Student: The target is the nicotinamide-nucleotide amidohydrolase PncC from Pseudomonadota: MKALQKLSQKLGEHLNHHNLILTTAESCTGGGVSAAITDIAGSSAWFDRAFITYSNEAKMEMLGVAEPTLVSHGAVSEETVIEMVQGAIKHSSANIGVSISGIAGPGGGSTEKPVGTVCFAWADENSWLKVATYHFDGDRAEVRHQAVEVAMKVLYEELEQRSTYSG

The starting nanobody, numbered sequentially, is: QVQLVQSGGGLVQAGGSLRLSCAASVRDFNFYDLGWYRQAPGKQRELVADINFFGSTNYADSGKGRFTISRDNAKNTVYLQMNRLKPEDTAVYYCHAQSVVSGGEEAWGQGTQVTVSS

Co-folded model of the target and the binder:
């Protein structure tokens, strides 16, 4: 079993155990997270939907990302992914989510946000919010793959921690 | 640099009500977790209520059922509505803001005195 499929299976077990339903808001990963999730038979028990918001217009229309946020901080920003995950939870039946926006390359980078820059937000519908910016090495495919791994691994680690303290 | 300006305190008789306000000088107010704390003479500062960026609220037992925190993102303002005030609520009240982004700012308001007379 590939490492990503094993991670998805373990994540699904935790989501199911905690009565959590996952949603995703993806940009640069293009559906890679939802593909890894749906590779697992029975994932409909813990996964609701994915929003693939590749343009700024899609982020605004589908997820309610504010235009001032995009103007002030850009699509690849912690502020944007926070609004993306808020919107994904709000516009779905899910109670936990992850959002991703980044620069997979080979173009699109700048001095401030070089190729490989990927922003993430994880949230539940209560009080949990985690935000992070990663700088991945590699080509477009490698950046996208690493982003999928991080998105799922952070969720898994959070739920593992909740099981440890509640148990 | 985040500046928090508080208003709405003062002297009130027991059983009365006050509404505290805290206006923030920030561009990205909706990316802040906000809270109200208080400090009575000789005591440590304690949480009264908080409201996160997502709108979820949390209340300390001392004010639960009597106090309501709310936020108005359009006006960059957080409020604390305090009802059925008791002499034990006498304290300096502080608003607090914490940015949710990495490396983000934390700020405290200047404090406002609330005095509840018998």
């Amino acid at each position: 079993m590939k490492a990503l499929q094993k991670l998805s299976q373990k994540l699904g077990e935790h989501l199911n155990h905690h009565n959590l339903i996952l949603t995703t808001a993806e940009s640069c990963t293009g559906g890679g997270v939802s593909a890894a999730i749906t590779d697992i038979a029975g994932s409909s028990a813990w996964f609701d939907r994915a929003f693939i918001t590749y343009s700024n217009e899609a982020k605004m229309e589908m997820l309610g990302v504010a235009e001032p946020t995009l103007v002030s901080h850009g699509a690849v920003s912690e502020e944007t992914v926070i609004e993306m995950v808020q919107g994904a939870i709000k516009h779905s039946s899910a109670n936990i989510g992850v959002s991703i926006s980044g620069i997979a390359g080979p173009g699109g980078g700048s001095t401030e946000k070089p190729v490989g820059t990927v922003c993430f937000a994880w949230a539940d519908e209560n009080s949990w919010l985690k935000v992070a910016t990663y700088h991945f090495d590699g080509d477009r495919a490698e950046v996208r793959h690493q982003a999928v791994e991080v998105a799922m691994k952070v969720l898994y680690e959070e739920l593992e921690q909740r099981s440890t303290y509640s148990g | 640099q985040v500046q928090l300006v508080q208003s709405g305190g003062g002297l009130v008789q027991a059983g009365g009500s006050l509404r505290l306000s805290c206006a923030a000088s920030v561009r990205d107010f909706n990316f802040y977790d906000l809270g109200w704390y208080r400090q009575a003479p000789g005591k440590q500062r304690e949480l009264v209520a908080d409201i996160n960026f997502f709108g979820s609220t949390n209340y300390a037992d001392s004010g639960k059922g009597r106090f309501t925190i709310s936020r108005d993102n359009a006006k960059n303002t957080v409020y604390l509505q305090m009802n059925r005030l008791k002499p034990e609520d006498t304290a300096v009240y502080y608003c607090h803001a914490q940015s949710v982004v990495s490396g983000g700012e934390e700020a405290w308001g200047q404090g406002t005195q609330v005095t509840v007379s018998s």

Tutor: The structures and outcomes we discuss are a structural model's predictions, plausible but not verified by measurement.

Student: After S102T in the binder's CDR3, does it attach to the target better than before?

Tutor: Yes, it is predicted to attach better. Like serine, threonine hydrogen-bonds to target E78 through both backbone and side chain. The unchanged contacts don't explain the gain, though the branched side chain may steady the loop. This variant becomes the baseline.

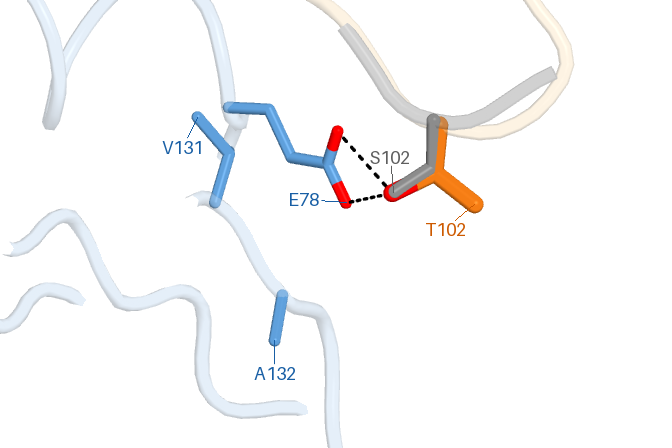
S102T beside target E78, V131 and A132, with the old side chain gray, the new one orange and target residues blue. These views use one predicted model apiece and draw its polar contacts as dashes; the text counts only contacts that most of the models share.

Student: Could F54T in CDR2 boost the binder's affinity?

Tutor: No, it is predicted to reduce binding sharply. The binder's F54 rests against target Q86 and A123, and with threonine no reliable binding arrangement emerges. A short side chain probably cannot cover the same surface.

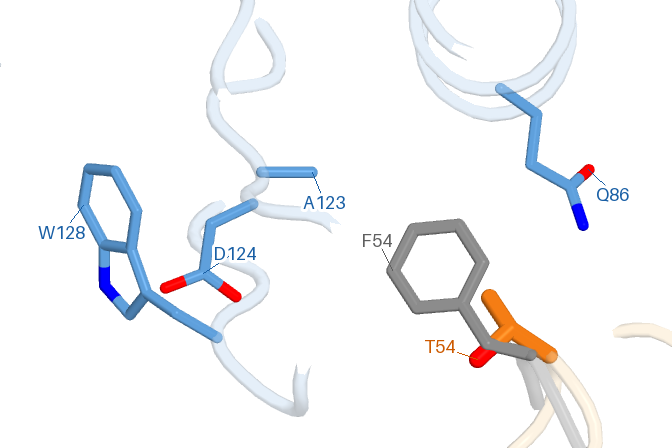
F54T overlaid on the earlier design's pose, near target Q86 and A123.

Student: Is binding stronger or weaker with F54N?

Tutor: Much weaker, by prediction. An amide could in principle hydrogen-bond to target Q86, yet the binder has no convincing placement. Polarity seems a poor substitute for the ring's packing on Q86 and A123.

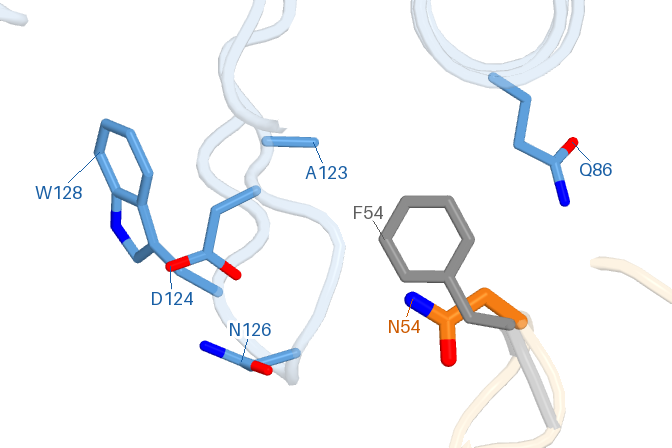
F54N overlaid on the earlier design's pose, near target Q86, A123 and N126.

Student: Does F31H in CDR1 compromise binding relative to the baseline?

Tutor: Yes, predicted binding suffers badly. The binder's F31 lies against E79, I82 and E83 on a target helix, whereas the histidine variant has no dependable fit. Despite its acidic residues, this patch may want a nonpolar ring against the isoleucine and the glutamates' carbon stems.

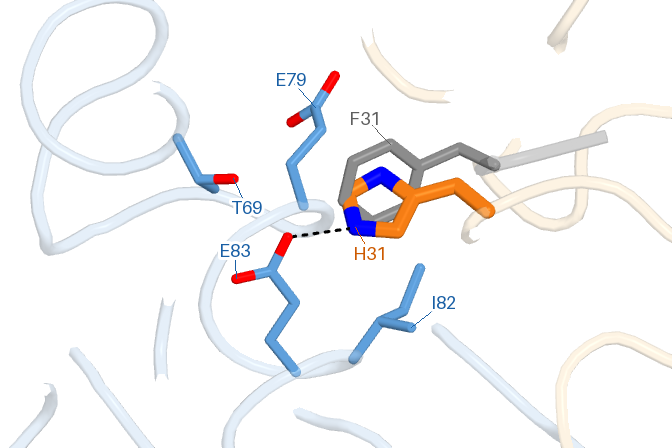
F31H beside target E79, I82 and E83.

Student: Does the binder attach better after F54W?

Tutor: Yes, it is expected to. Tryptophan keeps the contacts with target Q86 and A123 and also reaches I89, so its larger ring probably buries more surface. W54 joins T102 in the baseline.

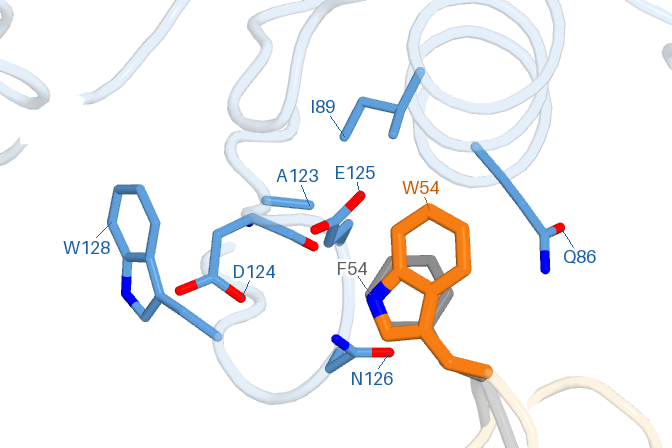
F54W beside target Q86, I89 and A123.

Student: Could F31Y together with W54F boost affinity?

Tutor: No, the pair is expected to reduce binding greatly. In the baseline, F31 meets target E79, I82 and E83, and W54 meets Q86, I89 and A123; this variant cannot be placed reliably. It differs from the earlier S102T design only by Y31, which suggests that the tyrosine hydroxyl is poorly tolerated against the helix.

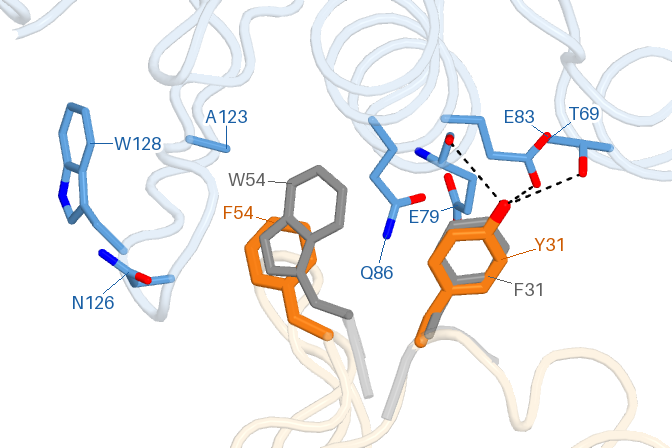
F31Y and W54F beside target E79, E83, Q86 and A123.

Student: Which word fits binding with T102V: stronger or weaker?

Tutor: Weaker, by a wide predicted margin. Valine has threonine's shape but lacks the hydroxyl that bonds to target E78, and no trustworthy complex emerges. That hydrogen bond therefore looks important.

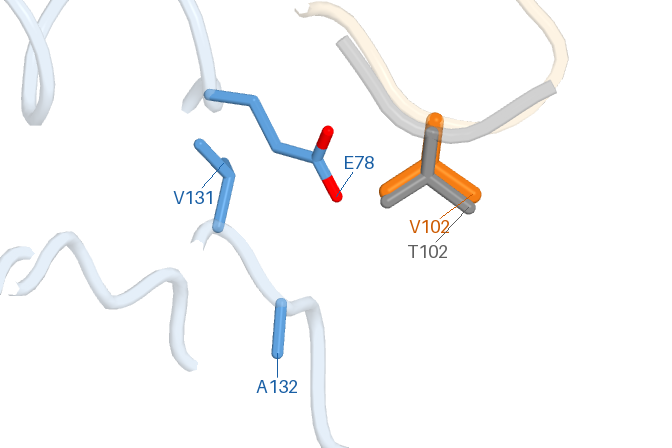
T102V overlaid on the earlier design's pose, near target E78, V131 and A132.

Student: Does F53G in CDR2 compromise binding?

Tutor: Yes, severely, in the model. The binder's F53 sits against the hydrophobic target residues I82 and L129, and glycine leaves the binding arrangement uncertain. Removing the side chain probably opens a gap and may loosen the loop.

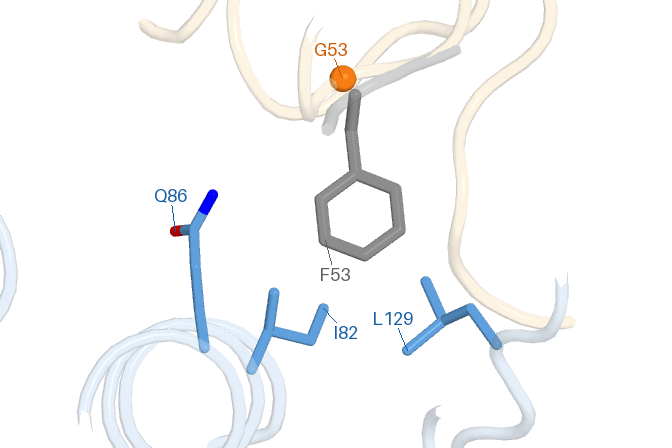
F53G overlaid on the earlier design's pose, near target I82, Q86 and L129.

Student: After N30S in CDR1, does the binder attach better?

Tutor: No, it is predicted to attach less well. The binder's N30 only grazes target E83, and serine makes no lasting contact, perhaps because it is too short.

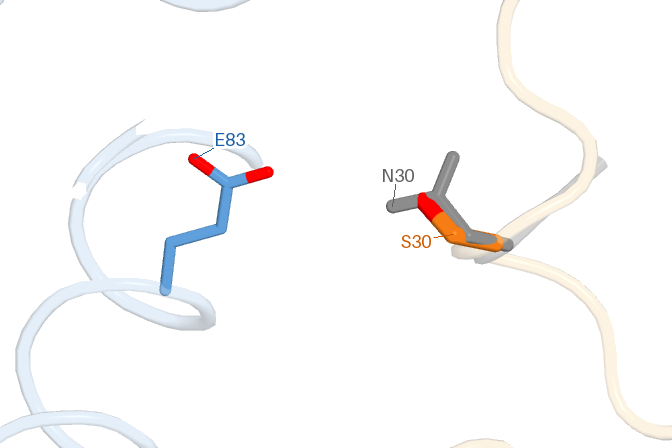
N30S beside target E83.

Student: Could N30Q combined with S56L in CDR2 boost affinity?

Tutor: Yes, together they are predicted to boost binding. The binder's Q30 keeps the faint contact with target E83 and also brushes T69. Where S56 only skims target N126, L56 settles against the loop residues N126 and S127. The added packing may help, but neither mutation is tested alone, so neither can take the credit. Both enter the baseline.

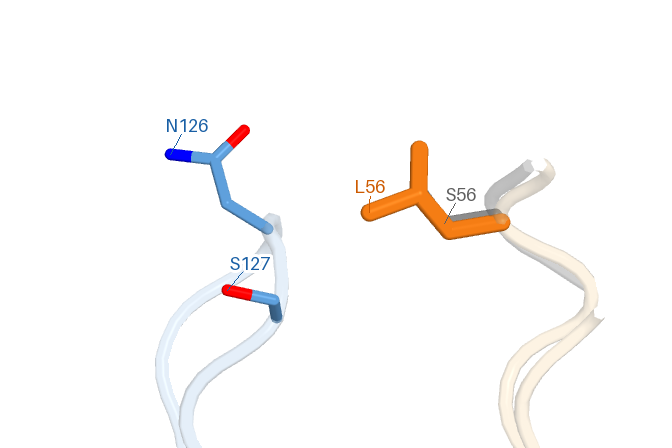
S56L beside target N126 and S127.

Student: With W54F alone on this baseline, is binding stronger or weaker?

Tutor: Weaker, as computed. Here the binder's W54 lies against target Q86 and I89, while phenylalanine meets Q86 and A123. Binder D28 gains packing against target H73, but that apparently doesn't make up for the smaller ring.

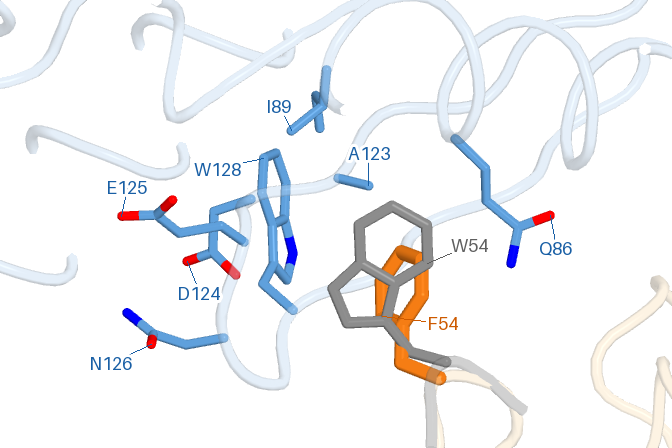
W54F beside target Q86, I89 and A123.

Student: Does F31L compromise binding relative to the baseline?

Tutor: Yes, predicted binding falls steeply. Leucine keeps phenylalanine's contacts with target E79 and I82 but loses E83, which now hydrogen-bonds to binder Q30. Hydrophobicity alone seems insufficient here without the broad, flat ring.

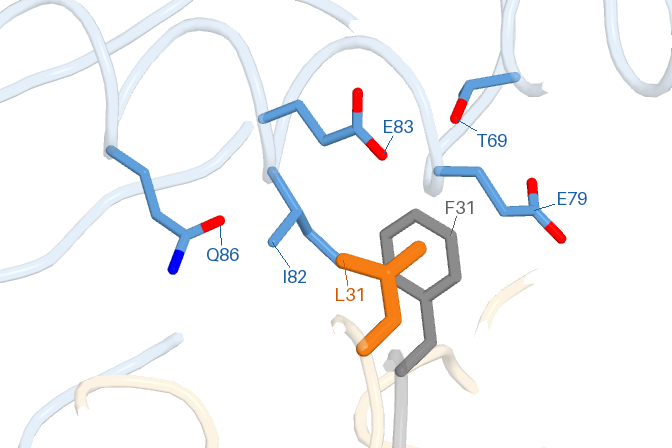
F31L beside target E79, I82 and E83.

Student: Does the binder attach better after T102I?

Tutor: No, it is expected to attach far less well. Isoleucine cannot reproduce threonine's side-chain hydrogen bond to target E78, and the binder finds no clear position. As with valine, the missing hydroxyl is a plausible cause.

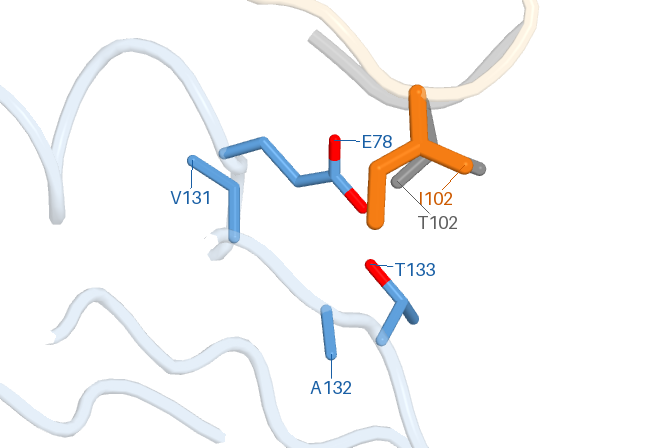
T102I overlaid on the earlier design's pose, near target E78, V131 and A132.

Student: Could N52S in CDR2 boost affinity?

Tutor: No, predicted binding drops drastically. The binder's N52 has only glancing contact with target N126 and S127, yet serine leaves no credible complex. Those contacts don't explain so large a loss; asparagine may support the shape of CDR2.

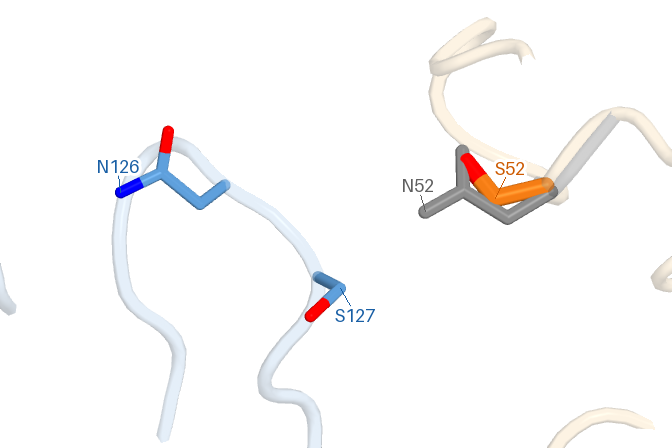
N52S overlaid on the earlier design's pose, near target N126 and S127.

Student: Is the F31W variant's binding stronger or weaker?

Tutor: Far weaker, the model suggests. Phenylalanine's fit against target E79, I82 and E83 gives way to an uncertain placement of the binder. Tryptophan is probably too bulky for this spot.

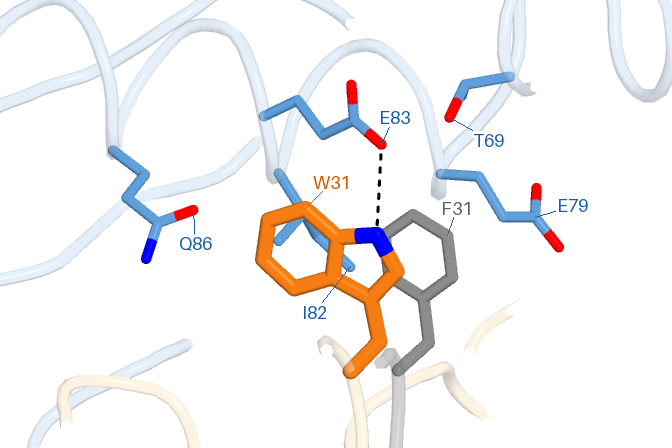
F31W beside target E79, I82 and E83.

Student: Does W54Q compromise binding?

Tutor: Yes, a large loss is predicted. Tryptophan's packing against target Q86 and I89 is replaced by faint contact with Q86 and N126, and binder L56 loses its packing against N126. As with threonine and asparagine, a polar side chain seems unable to stand in for the aromatic ring.

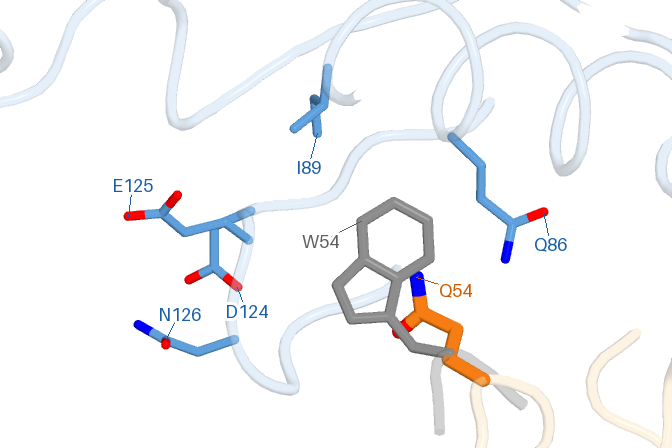
W54Q beside target Q86, I89 and N126.

Student: After F53L, does the binder attach better than before?

Tutor: Yes, it is predicted to attach better. The binder's F53 contacts target I82, Q86 and L129, whereas leucine keeps only L129. Meanwhile binder W54 trades target I89 for L129. The contacts don't clearly explain the gain, but leucine may let W54 settle differently while keeping hydrophobic bulk that glycine lacks. L53 is carried forward.

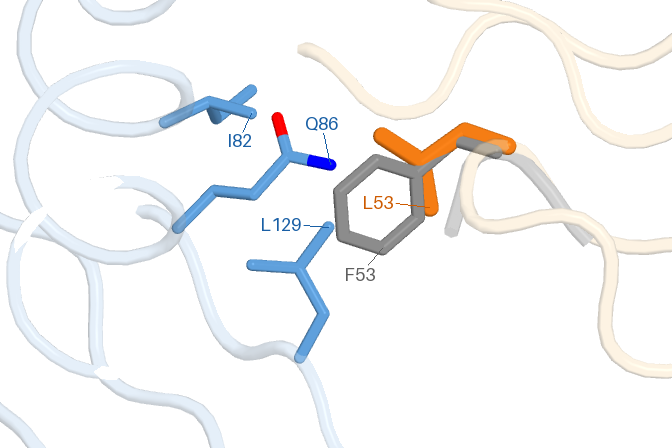
F53L beside target I82, Q86 and L129.

Student: Which design is best overall?

Tutor: The one carrying N30Q, F53L, F54W, S56L and S102T. It is predicted to bind far better than the starting nanobody, with a confidently modelled interface: QVQLVQSGGGLVQAGGSLRLSCAASVRDFQFYDLGWYRQAPGKQRELVADINLWGLTNYADSGKGRFTISRDNAKNTVYLQMNRLKPEDTAVYYCHAQSVVTGGEEAWGQGTQVTVSS

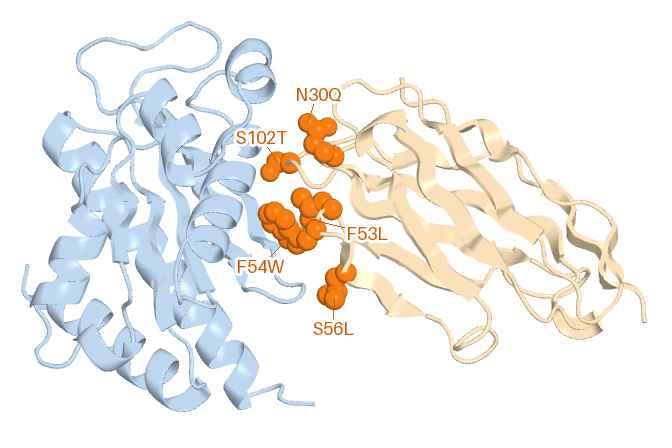
The whole final complex, with the target pale blue, the binder pale orange and side chains that differ from the start as orange spheres.

Student: What does this target want from a binder?

Tutor: The predictions favor well-fitted nonpolar side chains, supported by hydrogen bonds. In CDR1, they favor phenylalanine at 31 against target E79, I82 and E83, with D28 bonding to target H73. In CDR2, they favor leucine at 53 on target L129 and tryptophan at 54 across target I82, Q86 and L129. Leucine at 56, against target N126 and S127, is supported only in combination with binder Q30.

In CDR3, they favor a hydroxyl at 102, preferably threonine's, for target E78. Binder V100 rests on target L129 and V101 on target E78 and E79, though these valines, like D28, are never varied.

The predictions argue against histidine, tyrosine, leucine or tryptophan at binder position 31, serine at 30 or 52, glycine at 53, polar nonaromatic residues at 54, and purely hydrophobic ones at 102.